The target is a type II toxin-antitoxin system RelE/ParE family toxin from Gammaproteobacteria.

Target sequence: MPQAWTAVYHSDVFNDLQTIGKINAARVLKVIESSLIPDPLTGGVSAGPALPGCYLFKIDDYHILYQLDVNHAEVYVLAIRQETGLSGCGSQKAKTHREVGQ

Starting nanobody (VHH), numbered sequentially along the chain: DVQLVESGGGLVQPGGSLRLSCAASGFTFSDYAMGWFRQAPGKEREFIGAITDTGESKFYAVSEKGRFTISRDNSKNTLYLQMNSLRPEDTAVYYCAAAKDIWLATEDADYWGQGTLVTVSS

In silico complex, binder last:
């Protein structure tokens, strides 16, 4: 039986939301509610082998890291990060290529 | 006048459940994010969880995930906290709060209730 999905945010996401600012945070939360949680099984891409069971969803230049609890119809949001798209060039980590996934 | 009135507190045995309600009036409830906090004797006020104006997004303190469920009914202007598997350390005065944004974890809420006492004891 299909269930309505709900987004549940990890407590560490409060720091992420403070970093991007209240106005951007409010907008990102609204897009998560309107675009991610209505169809979370098809909304994002795998976060890659370094983060098994995690997915990424893109909102403008923000990336949403999340897991799915299918039994409770919950999207468990773990992080919200703003990516410049040049993090690999300006960072040894190349995290956009490793952490954003495919 | 804005009012937030908590109810449903009381004495409960360990392992028991309680459902707290927060009745709101004096503002457009569906435009506000809501939160639950608690304060035990001698401790600082502690964030429990928050819910967006639509109810589609929920935030919980890590220690409370799985035992507590926040919900709201915008047609009744009421916020709820379902508390299960209660323990003596859950004994506290529980407060609801309202804010125009979800940033209730920093205690920036616009409005606060007076609290309802929950006592978990044999």
């Amino acid at each position: 039986m299909p269930q309505a999905w709900t987004a549940v945010y990890h407590s560490d996401v409060f720091n992420d939301l403070q970093t991007i600012g209240k106005i951007n945070a409010a907008r990102v939360l609204k897009v998560i509610e309107s675009s991610l949680i209505p169809d979370p099984l098809t909304g994002g891409v795998s976060a890659g082998p370094a983060l098994p069971g995690c997915y990424l969803f893109k909102i403008d230049d923000y990336h949403i890291l999340y897991q799915l609890d299918v039994n409770h119809a919950e999207v468990y949001v773990l992080a919200i990060r703003q990516e410049t798209g040049l993090s690999g060039c300006g960072s040894q980590k190349a995290k956009t290529h490793r952490e954003v996934g495919q | 006048d804005v009012q937030l009135v908590e109810s449903g507190g009381g004495l409960v045995q360990p392992g028991g459940s309680l459902r707290l309600s927060c009745a709101a009036s004096g503002f457009t409830f569906s435009d506000y994010a809501m939160g639950w906090f608690r304060q035990a004797p001698g401790k600082e006020r502690e964030f429990i969880g928050a819910i967006t104006d639509t109810g589609e997004s929920k935030f919980y303190a890590v220690s409370e995930k799985g035992r507590f469920t926040i919900s709201r009914d915008n047609s009744k202007n009421t916020l709820y906290l379902q508390m299960n598997s209660l323990r003596p350390e859950d004994t506290a005065v529980y407060y609801c709060a309202a804010a125009k944004d979800i940033w209730l974890a920093t205690e920036d809420a616009d409005y606060w209730g007076q609290g309802t006492l929950v006592t978990v004891s044999s």

Every outcome here rests on a computed assessment of predicted structures, and nothing was measured.

## Step 1: F59M

The nanobody's CDR2 residue F59, which lay against target Y9, F14, L17 and L29, became methionine. This was predicted to be harmful, so the starting design remained the incumbent. The variant could not be placed reliably on the target. A flexible chain probably fills this hydrophobic patch less well than a flat ring.

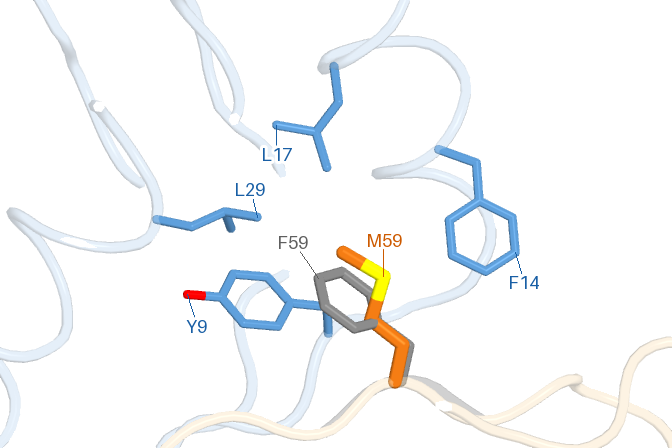
F59M is shown with the old side chain gray, the new one orange, and target Y9, F14, L17 and L29 blue. These views use one predicted model apiece and draw its polar contacts as dashes; only those that persist from model to model count as bonds in the text.

## Step 2: G55T

Threonine replaced G55, a CDR2 residue that only grazed target T6. The mutation was predicted to be harmful and was dropped. No dependable pose emerged, but the loop may need a backbone shape that glycine adopts more easily than a branched residue.

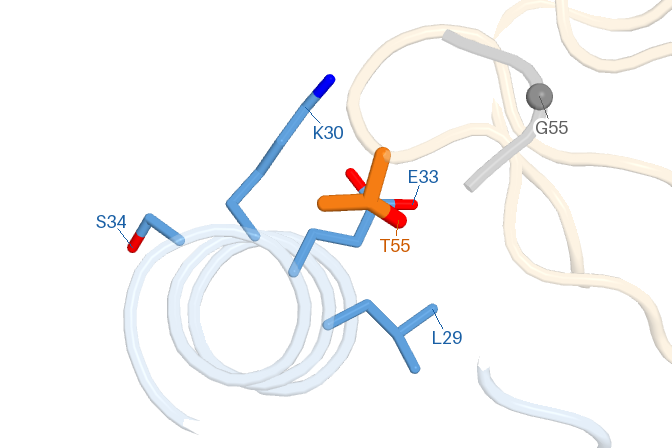
G55T is overlaid on the incumbent's pose, with target L29, K30, E33 and S34.

## Step 3: G55E and F59L

G55, at the edge of target T6, became glutamate, while F59 on the hydrophobic patch became leucine. Together they were predicted to be very harmful, leaving the binding geometry uncertain. Losing the ring, losing glycine's flexibility or adding an acid near target E33 could each have contributed.

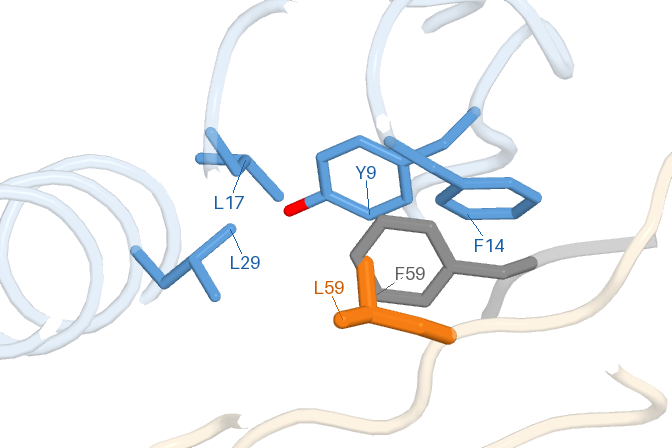
F59L is shown with target Y9, F14, L17 and L29.

## Step 4: S57I and T106Y

This step put isoleucine at CDR2 S57, which touched and hydrogen-bonded to target Y9 and E33, and tyrosine at CDR3 T106, which had no consistent contact. The pair was predicted to be very harmful and gave no trustworthy complex. Isoleucine cannot make serine's side-chain hydrogen bonds, a plausible cause, although T106Y may share the blame.

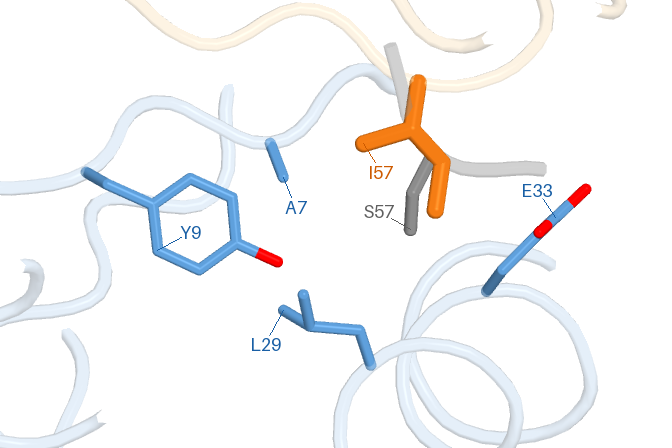
S57I is shown with target A7, Y9, L29 and E33.

## Step 5: D101Y and A105V

In CDR3, D101 became tyrosine and A105 became valine. Neither original residue held a lasting contact with the target. The prediction was that the pair would be very harmful, and its placement was unresolved. The contacts do not explain this, though the larger side chains might have disturbed the loop's shape.

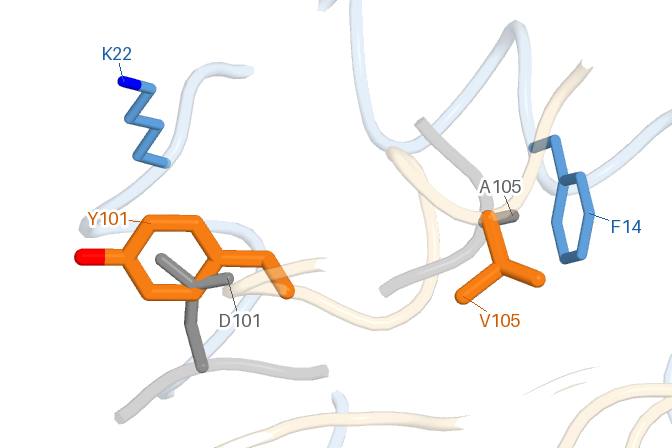
D101Y and A105V are shown with target F14 and K22.

## Step 6: T54D and F59Y

Aspartate replaced CDR2 T54, which brushed target E33, and tyrosine replaced F59 on the hydrophobic patch. This combination was predicted to be very harmful. With no reliable pose, two explanations remained open: the new acid may have repelled E33, or tyrosine's hydroxyl may have been poorly accommodated among nonpolar groups.

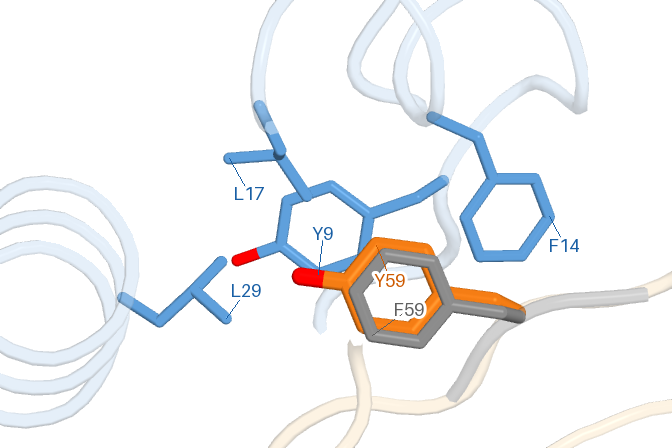
F59Y is overlaid on the incumbent's pose, with target Y9, F14, L17 and L29.

## Step 7: L104F

CDR3 L104, which had no regular partner on the target, became phenylalanine. The mutation was predicted to be helpful, and this variant became the incumbent.

F104 had no regular partner either, so direct contact does not explain the gain. The ring may have shifted how the loops sat. In this model, binder E107 formed a salt bridge with target K22, and binder T54 hydrogen-bonded to target E33.

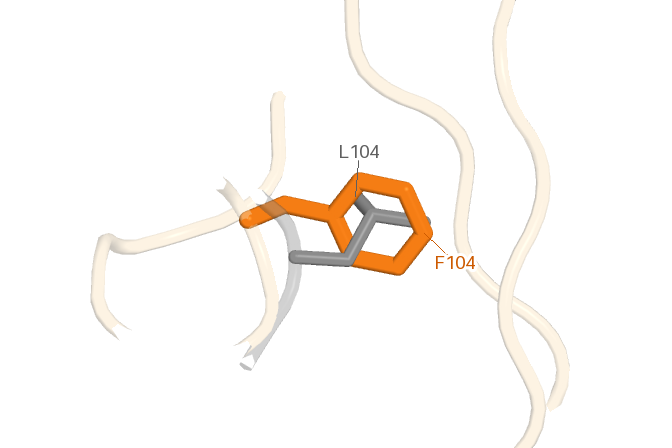
L104F is shown with the old binder laid onto the new pose and no target residue near enough to draw.

## Step 8: F59I and I102L

F59, now resting against target Y9, F14 and L29, became isoleucine, and CDR3 I102, in light contact with target L29, became leucine. The two were predicted to be very harmful, with no convincing bound arrangement. Both positions stayed hydrophobic, which suggests that shape mattered at one or both.

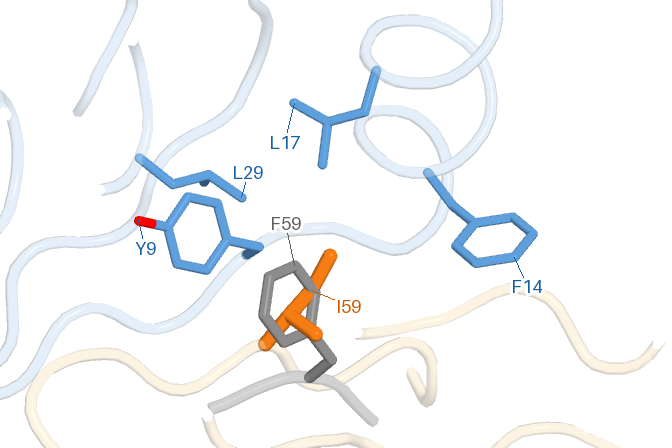
F59I is shown with target Y9, F14, L17 and L29.

## Step 9: W103G and E107S

Glycine replaced CDR3 W103, which leaned on target L17 and K22, and serine replaced E107, the salt-bridge partner of K22. This step was predicted to be very harmful, and the variant found no dependable position. Removing the packing and the charge pairing together may have loosened CDR3 from the target, but neither mutation could be blamed individually.

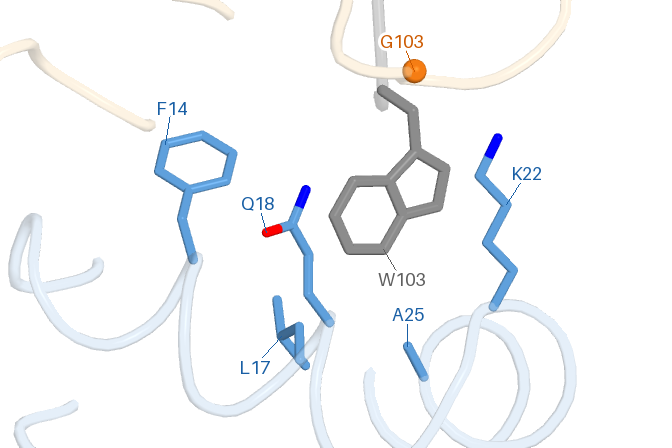
W103G is overlaid on the incumbent's pose, with target F14, L17, Q18, K22 and A25.

## Step 10: T54Y and W103M

T54, hydrogen-bonded to target E33, became tyrosine, while W103, against target L17 and K22, became methionine. In combination they were predicted to be very harmful. The new contacts could not be established. Tyrosine may have been too long to preserve threonine's hydrogen bond, and methionine may have altered CDR3 packing.

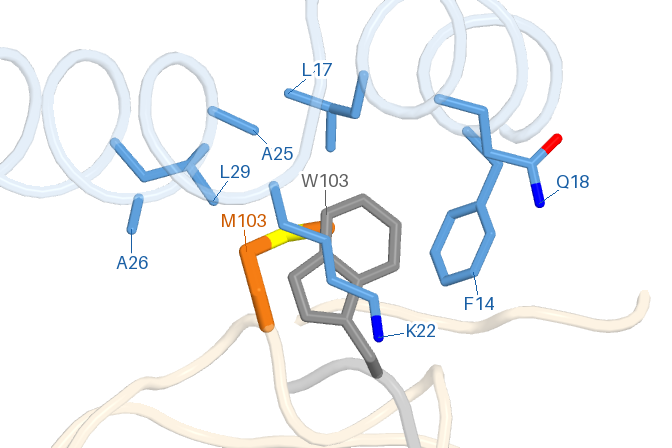
W103M is shown with target residues including F14, L17, Q18 and K22.

## Step 11: K58E

Glutamate replaced CDR2 K58, which touched target T6 and made backbone-to-backbone hydrogen bonds with A7 and Y9 on the same strand. On its own, this charge reversal was predicted to be very harmful, and it yielded no reliable complex. Glutamate can make the same backbone bonds, so lysine's charge or its long aliphatic stem probably mattered.

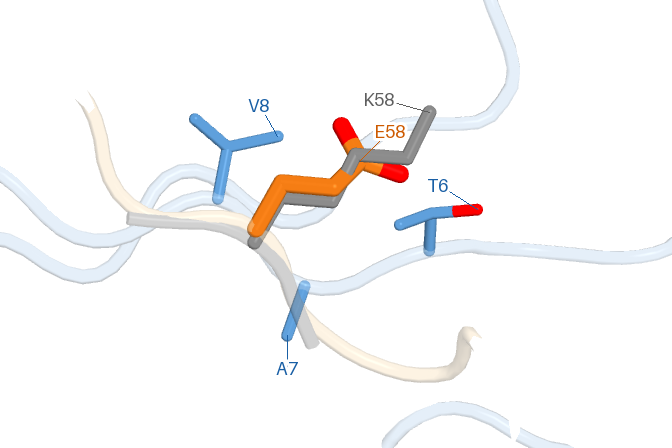
K58E is overlaid on the incumbent's pose, with target T6, A7 and V8.

## Step 12: F59I

Isoleucine was tried alone at F59, whose ring met target Y9, F14 and L29. It was predicted to be very harmful, leaving the pose undetermined. F59I was therefore enough to cause a large loss without the I102L of step 8. A shorter, branched side chain probably cannot cover the surface that the ring spanned.

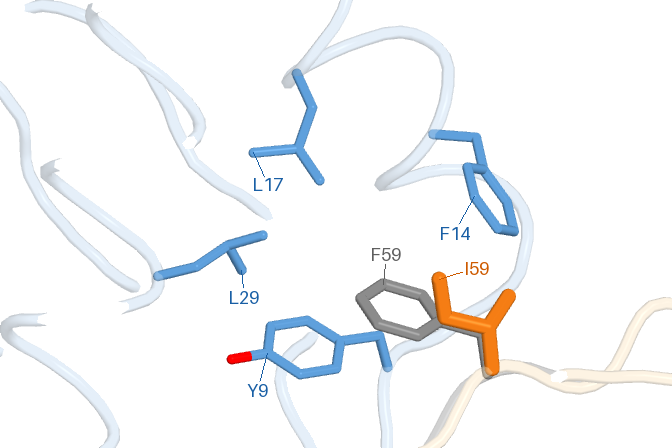
F59I is overlaid on the incumbent's pose, with target Y9, F14, L17 and L29.

## Step 13: S57G and E107N

S57, hydrogen-bonded to target Y9 and E33, became glycine, and E107, paired with target K22, became asparagine. The prediction marked the pair as very harmful and offered no firm geometry. One mutation removed a hydroxyl and the other a charge, so lost polar interactions at either site could account for the result.

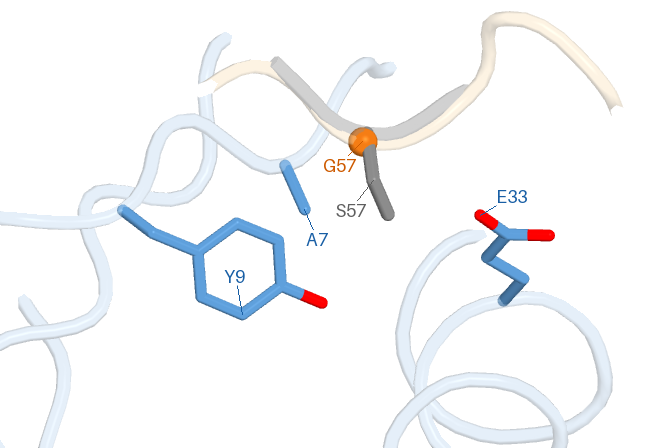
S57G is shown with target A7, Y9 and E33.

## Step 14: S57K and F59V

Lysine took the place of S57 beside target Y9 and E33, and valine that of F59 against target Y9, F14 and L29. These mutations were predicted to be very harmful, with no credible pose. Although lysine complements E33 in charge, it may not fit where serine sat, and valine was probably too small for the hydrophobic patch. Their effects could not be separated.

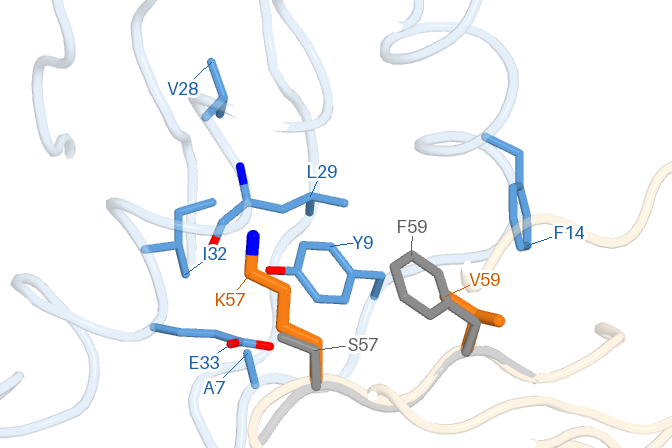
F59V and S57K are overlaid on the incumbent's pose, with target residues including Y9, F14, L29 and E33.

## Step 15: E56L and A109F

CDR2 E56 became leucine, and CDR3 A109 became phenylalanine. E56 had made a backbone hydrogen bond with target A7 and lain against the like-charged target E33, while A109 had no persistent contact. The pair was predicted to be very helpful, and both mutations joined L104F in the incumbent.

L56 kept the bond to A7 and the packing against E33, probably with the charge repulsion relieved. F109 made no persistent contact, but elsewhere in CDR3, I102 now met target A25 and A26, and F104 reached target Q18. An indirect contribution from F109 was thus possible, and neither mutation was tested alone.

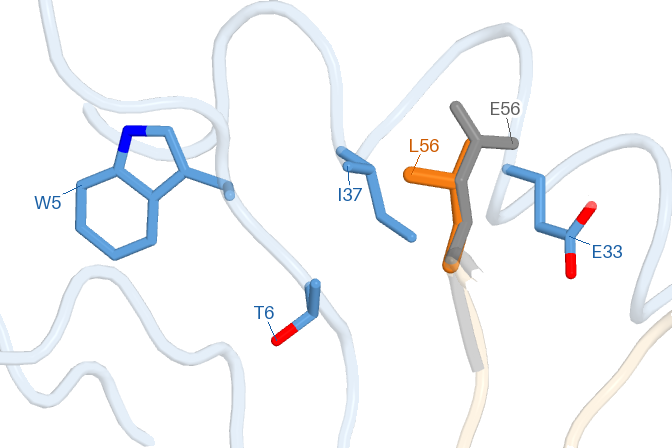
E56L is shown with target W5, T6, E33 and I37.

## Step 16: W103G and F109Y

W103, by now only skimming target F14, became glycine, and F109, without a stable contact, became tyrosine. Predicted to be helpful, this variant replaced the incumbent.

Neither new residue engaged the target steadily. Binder F104 gained packing against target F14 and left Q18, while binder I102 lost target A25 and A26. Removing tryptophan may have made room for F104, though Y109 could also have contributed. Unlike in step 9, E107 was retained and W103 had little contact left to lose, which may explain the different outcome.

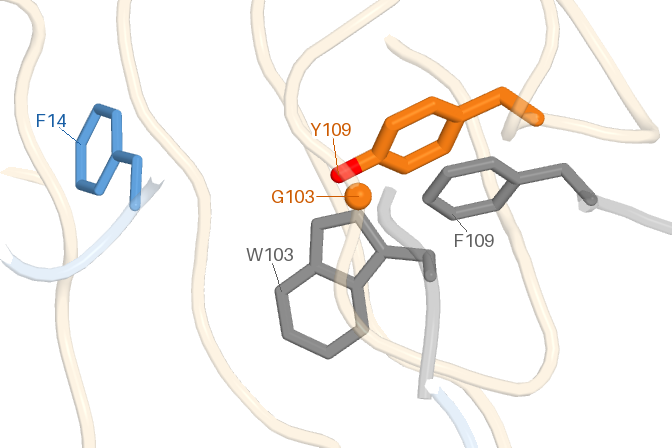
W103G and F109Y are shown with target F14.

## The best design

The step 16 variant ranked highest, far above the start, and its interface was predicted with confidence. It carried E56L, W103G, L104F and A109Y.

Final sequence: DVQLVESGGGLVQPGGSLRLSCAASGFTFSDYAMGWFRQAPGKEREFIGAITDTGLSKFYAVSEKGRFTISRDNSKNTLYLQMNSLRPEDTAVYYCAAAKDIGFATEDYDYWGQGTLVTVSS

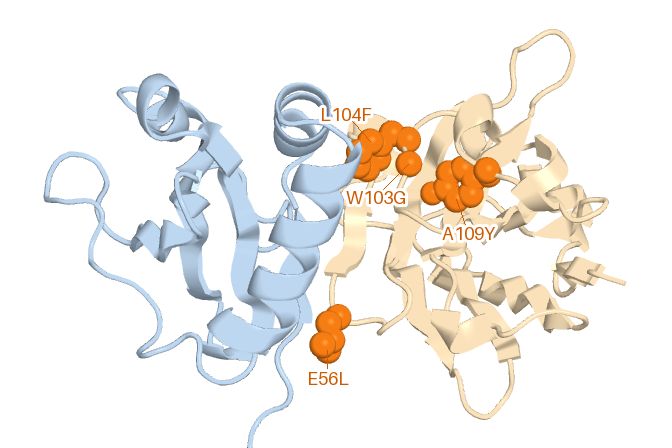
The final complex is shown with the target pale blue, the binder pale orange, and side chains that differ from the start as orange spheres.

## What the predictions favor

CDR2 carried most of the modelled interface, with the backbone at binder positions 56 and 58 pairing with the target strand at A7 and Y9. The predictions favor phenylalanine at 59, against target Y9, F14, L17 and L29. Methionine and isoleucine each fared worse alone, as did every pair that altered this position. Framework F47 and Y60 added packing on target F14 and V8, respectively, but were never varied.

Around target E33, the predictions favor small hydrogen-bonding side chains at binder T52, T54 and S57, with uncharged leucine at 56. The support here comes from contacts and paired mutations. Single mutations argue for keeping G55 and avoiding glutamate at 58.

In CDR3, the favored arrangement has hydrophobic I102 on target L29 and aromatic F104 on target F14 and L17, with no need for bulk at 103 in that setting. Keeping binder E107 is prudent, since both pairs that replaced it fared much worse, although its salt bridge was absent from the final model. Above all, the predictions argue against replacing F59, reversing the charge at 58, or crowding target E33 with acids.